# Varying a nanobody against translation initiation factor 1A

The target was translation initiation factor 1A from Thermoprotei.

Target sequence: MAKKKKHEEEKPKEPPIPGEGEVLGVVEKLLGHDKARVKCLDGKTRLCRIPGRMKKRVWIKEGDMVLVAVWDFQPDMRGDIIYRYSKDEIKKLQQKGIVEISELTSEELI

Starting nanobody, numbered sequentially along the chain: EVQLVESGGGLVQPGGSLTLSCAASGFTVSSYVNAWYRQAPGKKRELVAGIISDGDTEYMDSVKGRFTISRDNAKNSVYLQMNSLRAEDTAVYYCATNLNGRYGYFARLGFDLWGQGTLVTVSS

Every structure and binding outcome described here was computed, not measured.

## 1. D56S/G101A/G104N/Y105H

In the starting binder, D56 formed a salt bridge with target R49. Y105 lay against target R49 and P51 and hydrogen-bonded to G52 and D80. G101 grazed target R53, and G104 grazed target P51, D80 and I82.

Predicted binding was greatly reduced, and the variant could not be placed reliably. Losing the salt bridge, shrinking the tyrosine or crowding position 104 could each have contributed.

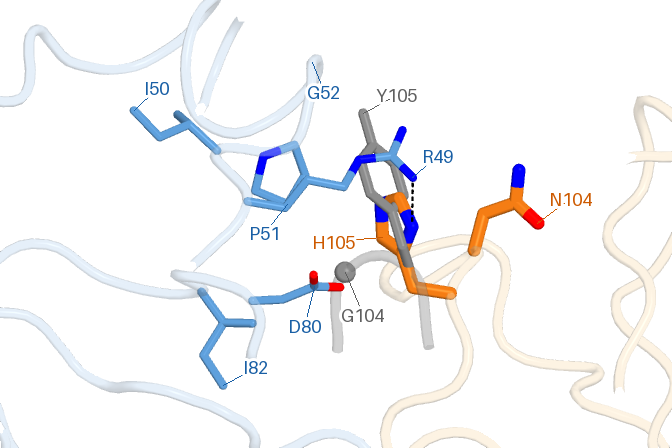
Y105H and G104N near target R49, P51, G52 and D80, with old side chains gray, new ones orange and target residues blue. Dashes in these pictures mark polar contacts in a single prediction; the text counts only contacts that most of the models share.

## 2. Y103F/F106Y

In the binder's CDR3 loop, Y103 lightly touched target E22, A69, D80 and I82. F106 rested on target W71, its backbone hydrogen-bonding to D72 and D80.

The swap was predicted to diminish binding sharply. No dependable pose emerged, and the contacts did not explain so large a response to removing one hydroxyl and adding another.

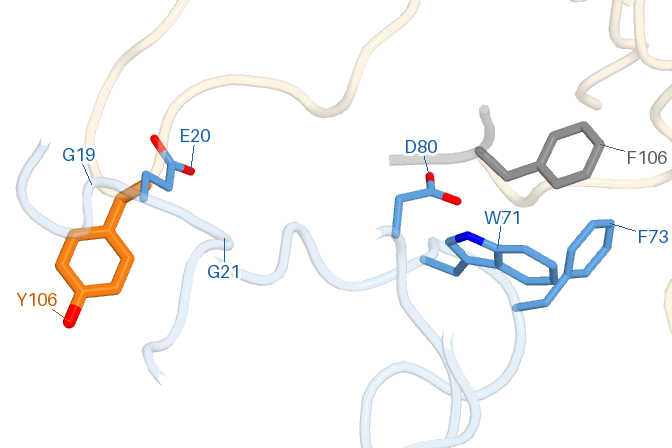
F106Y, overlaid on the parent's pose, near target W71, F73 and D80.

## 3. V33T/Y103F/F106Y

The same aromatic swap was joined by a change at V33, a CDR1 residue without steady target contact.

Predicted binding improved, and this variant became the parent sequence. F103 kept the light contacts, while Y106 retained its predecessor's interactions and also reached target F73. Only V33T separated this variant from the previous one, so it mattered in this background, perhaps by influencing the shape of CDR3.

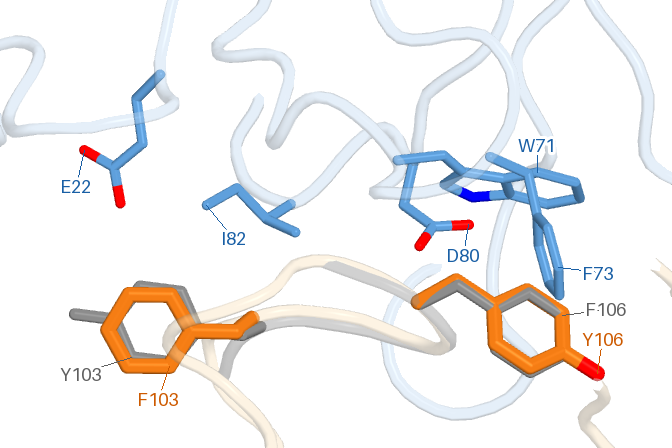
F106Y and Y103F near target E22, W71, F73 and I82, with the old binder overlaid on the new pose.

## 4. I52F/R102G/Y106F

Binder I52 brushed target R49, R102 brushed target R53 and I82, and Y106 sat against target W71 and F73.

These changes were predicted to diminish binding severely, leaving no credible complex. A bulky ring at 52 may have fitted poorly, or glycine may have loosened CDR3.

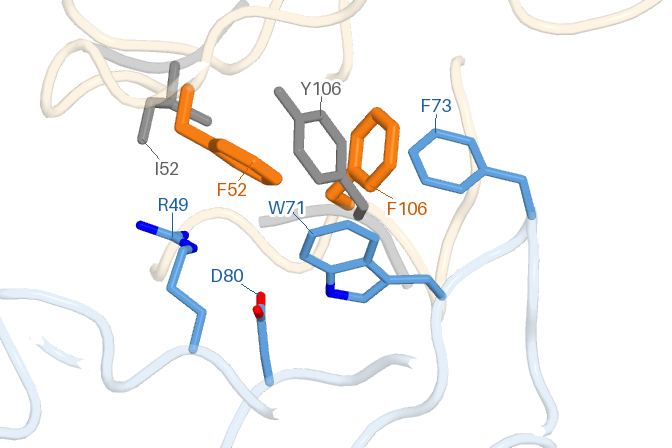
Y106F and I52F with target R49, W71, F73 and D80.

## 5. E58L/F103W/R108H/L109R

Binder E58 paired with target R78 and lay against W71 and F73. F103 made only light contacts, while R108 and L109 leaned on target D72 and E20, respectively.

Predicted binding fell steeply, and the pose was uncertain. Leucine cannot form a salt bridge, and tryptophan may have been too large, but neither change was tested alone.

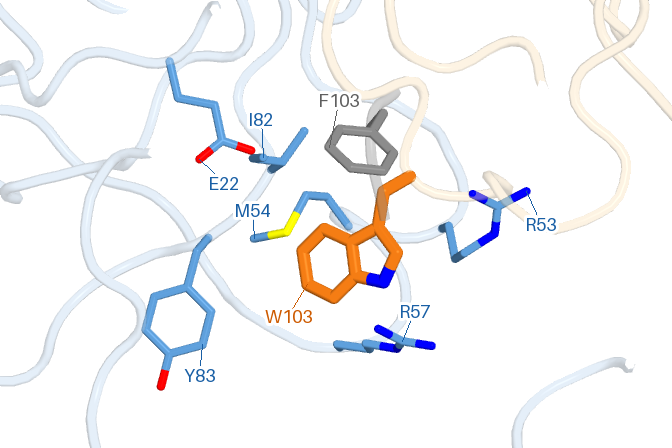
F103W, overlaid on the parent's pose, near target E22, R53 and I82.

## 6. R102S/F103G/Y106F

Binder R102 and F103 both skimmed target I82, while Y106 met the target's aromatic pair, W71 and F73.

The variant showed much reduced predicted binding and no reliable placement. Trimming two adjacent large side chains may have removed support for the loop, even though their target contacts were slight.

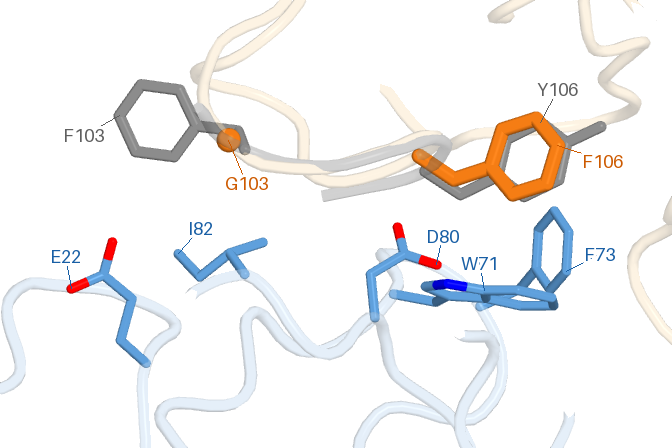
Y106F and F103G beside target E22, W71, F73 and I82.

## 7. G101R/D112G

Binder G101 just reached target R53, and D112 had no lasting target contact.

The pair was predicted to boost binding, and both changes entered the parent sequence. R101 still only grazed target R53, and G112 made no steady contact, so the interface offered no clear explanation. An effect on loop shape or overall charge was possible.

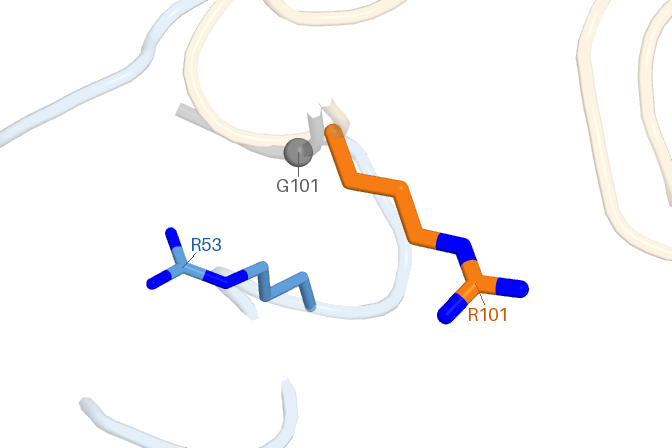
G101R beside target R53.

## 8. Y59I/F103L/Y105L/R108E

Binder Y59 brushed target F73, and F103 also touched the target lightly. Y105 nestled against target R49, P51 and D80, and R108 formed a salt bridge with target D72.

Predicted binding was far lower, with no trustworthy pose. Glutamate at 108 would have faced a like charge, and leucine at 105 lacked tyrosine's ring and hydroxyl, both plausible costs.

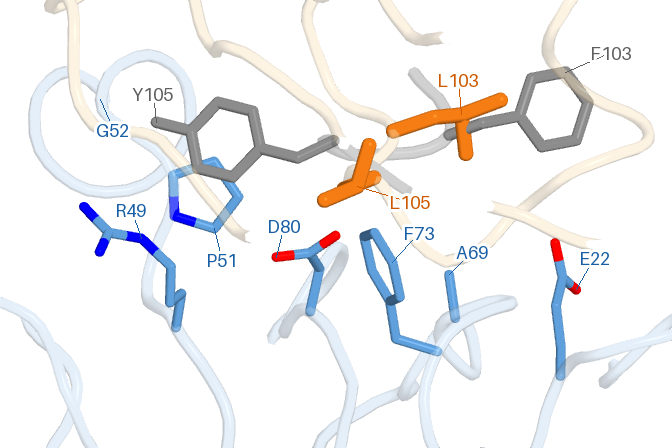
Y105L and F103L, overlaid on the parent's pose, near target E22, R49, P51 and D80.

## 9. F103Y/Y106F/G112D

This variant restored three starting residues. Binder F103 had grazed the target around I82, Y106 had contacted target W71, D72, F73 and D80, and G112 had no steady partner.

Predicted binding was reduced. F106 kept the aromatic contacts but lost the backbone hydrogen bond to target D80, and binder R101 came close to the similarly charged target R53. Both suggested a less favorable seating of the loop.

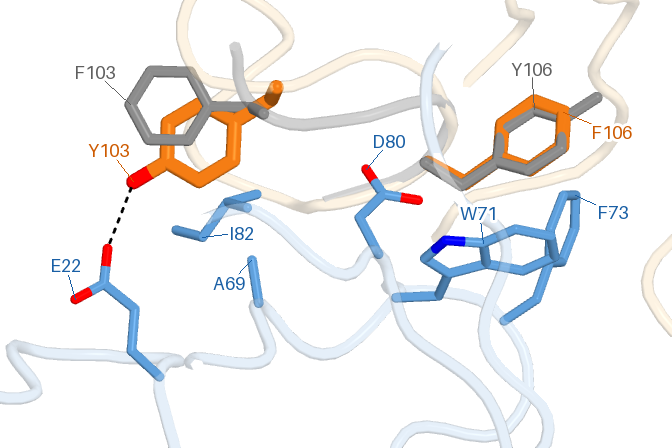
Y106F and F103Y near target W71, F73, D80 and I82, with the old binder overlaid on the new pose.

## 10. G104R/L109R

Binder G104 lay just within reach of target P51, D80 and I82, and L109 rested on target E20.

The two arginines were predicted to diminish binding greatly. R104 pressed against target P51 and R109 formed a salt bridge with target E22, but the hydrogen bonds from Y105 to target G52 and from Y106 to target D80 disappeared. Binder R101 also approached target R53. Bulk at 104 may have displaced the loop, outweighing the added contacts.

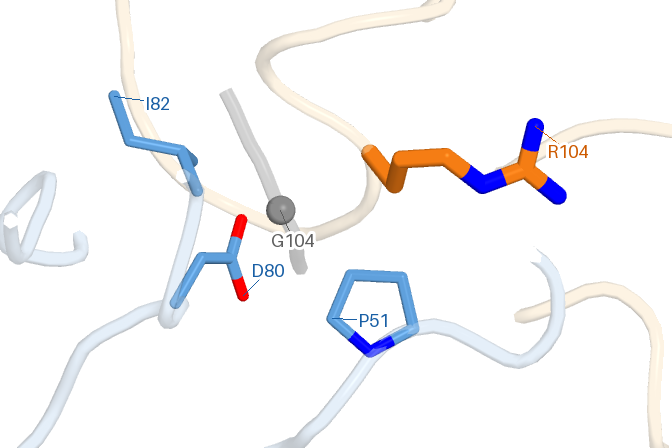
G104R with target P51, D80 and I82.

## 11. D56E/N100D/L109K/G112S

Binder D56 paired with target R49, and L109 lay on target E20. Neither N100 nor G112 steadily touched the target.

Together, the changes improved predicted binding, giving a new parent sequence. E56 preserved the salt bridge, K109 gained one with target E22, and D100 and S112 remained without steady contacts. Lysine probably suited this acidic patch better than leucine, although its contribution was not isolated.

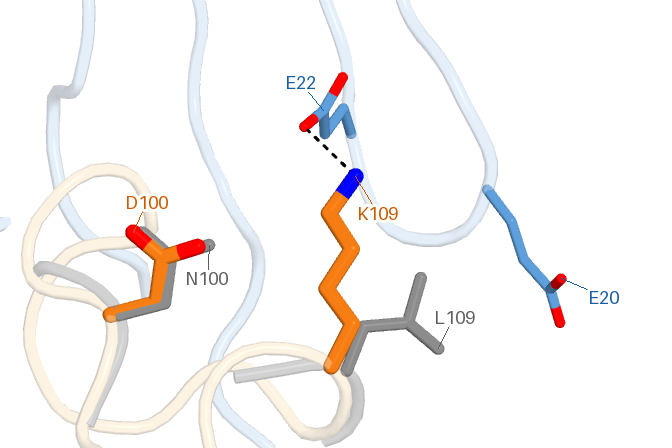
L109K and N100D, shown with target E20 and E22.

## 12. D54Q/E56W/Y105K/K109L

Binder D54, E56 and Y105 all met target R49, through a glancing touch, a salt bridge and close packing, respectively. K109 paired with target E22.

A large reduction in predicted binding followed, without a dependable pose. The changes removed the charges behind two salt bridges and probably put lysine beside the positive target R49.

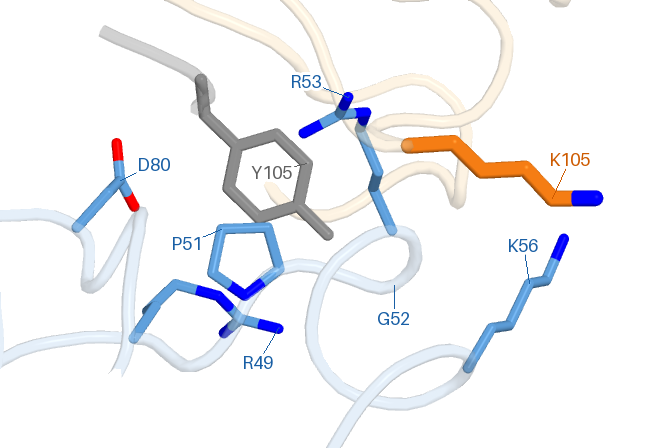
Y105K, overlaid on the parent's pose, near target R49, P51, R53 and D80.

## 13. D54F/Y105D

Binder D54 skimmed target R49, while Y105 engaged target R49, P51, G52 and D80.

This pair was predicted to diminish binding heavily, and no convincing complex formed. Although aspartate might attract target R49, it would give up the ring's broad surface and could repel target D80.

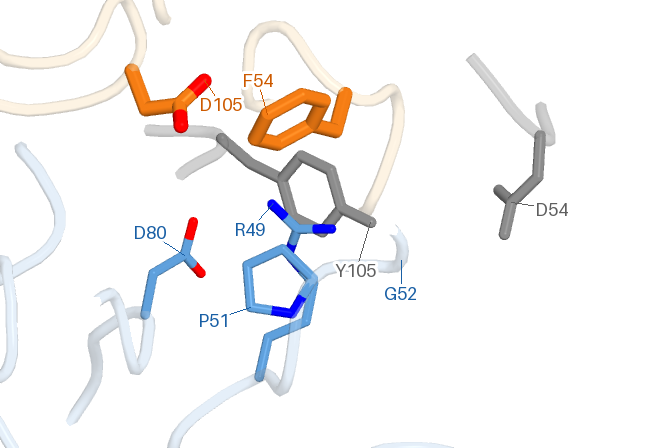
Y105D and D54F with target R49, P51, G52 and D80.

## 14. Y59P/G104D

Binder Y59 made marginal contact with target F73, as G104 did with target P51, D80 and I82.

Predicted binding dropped sharply, leaving the placement unresolved. Proline may have distorted the strand next to binder E58, while aspartate would have brought bulk and like charge near target D80.

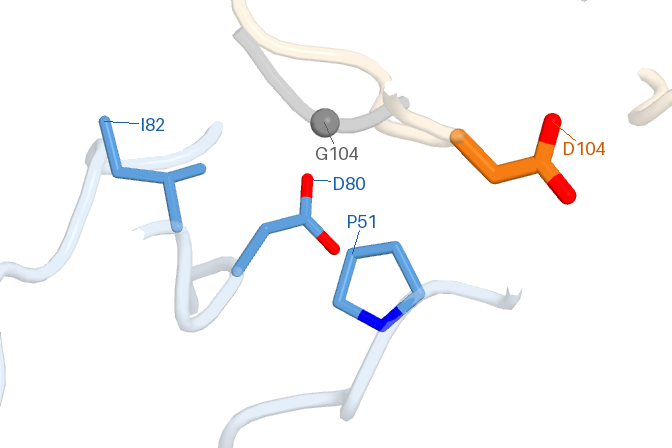
G104D, overlaid on the parent's pose, beside target P51, D80 and I82.

## 15. F103Y/Y106F

Here the aromatic swap alone was reversed. Binder F103 grazed target E22, A69, D80 and I82, while Y106 lay on target W71 and made backbone hydrogen bonds to D72 and D80.

The reversal reduced predicted binding. All those contacts survived, and F106 even added one with target F73, so they did not explain the loss. The comparison supported F103 and Y106 as a pair in this background.

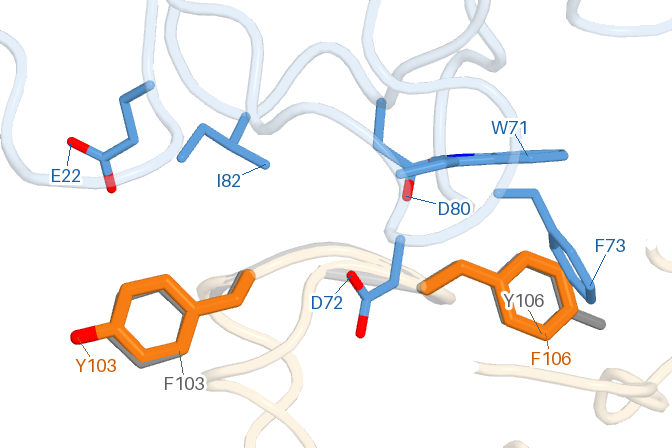
Y106F and F103Y near target E22, W71, D72, F73 and D80.

## 16. D54F/E56W/R102M

Binder D54 brushed target R49, E56 formed a salt bridge with it, and R102 now lay against target R53.

Predicted binding was strongly reduced, with no reliable pose. Replacing both acids near target R49 with aromatics probably removed useful attraction, though R102M may also have contributed.

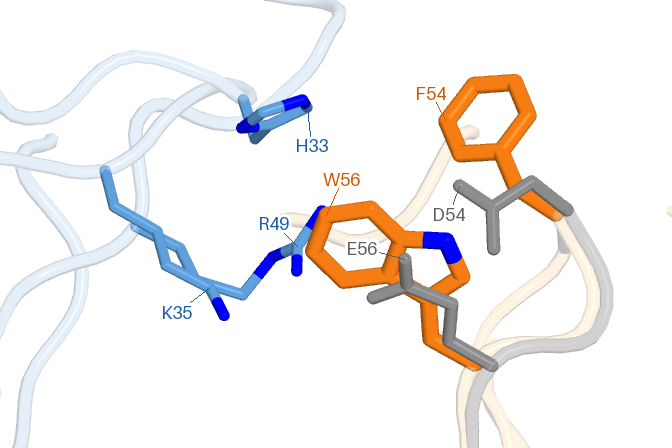
E56W and D54F, overlaid on the parent's pose, near target H33, K35 and R49.

## What the predictions favor

Variant 11 was the best overall, carrying V33T/D56E/N100D/G101R/Y103F/F106Y/L109K/D112S relative to the start. Its predicted binding was greatly improved over the starting design, and its interface was modelled with moderate confidence.

Final sequence: EVQLVESGGGLVQPGGSLTLSCAASGFTVSSYTNAWYRQAPGKKRELVAGIISDGETEYMDSVKGRFTISRDNAKNSVYLQMNSLRAEDTAVYYCATNLDRRFGYYARKGFSLWGQGTLVTVSS

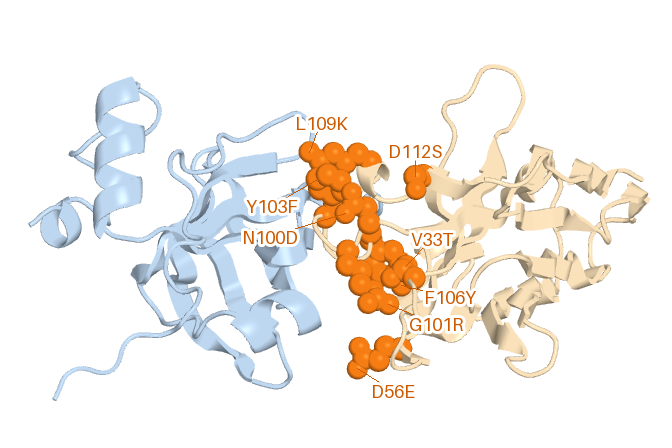
The final complex, with the target pale blue, the binder pale orange and side chains that differ from the start as orange spheres.

The predictions favor an aromatic center in CDR3: Y105 against target R49, P51 and D80, and Y106 against target W71, secured by hydrogen bonds to target G52, D72 and D80. F103 and Y106 were favored together when T33 was present. The binder's framework contributes too, with Y37 meeting target D72 and L47 meeting target D72 and F73.

Around this center, the models favor complementary charges: acids at binder positions 56 and 58 for target R49 and R78, and bases at 108 and 109 for target D72 and E22.

They argue against replacing Y105, adding a side chain at G104, exchanging R102 for an uncharged residue, or removing those salt bridges. Each warning comes from variants with several changes, so the cost of any single one remains an inference.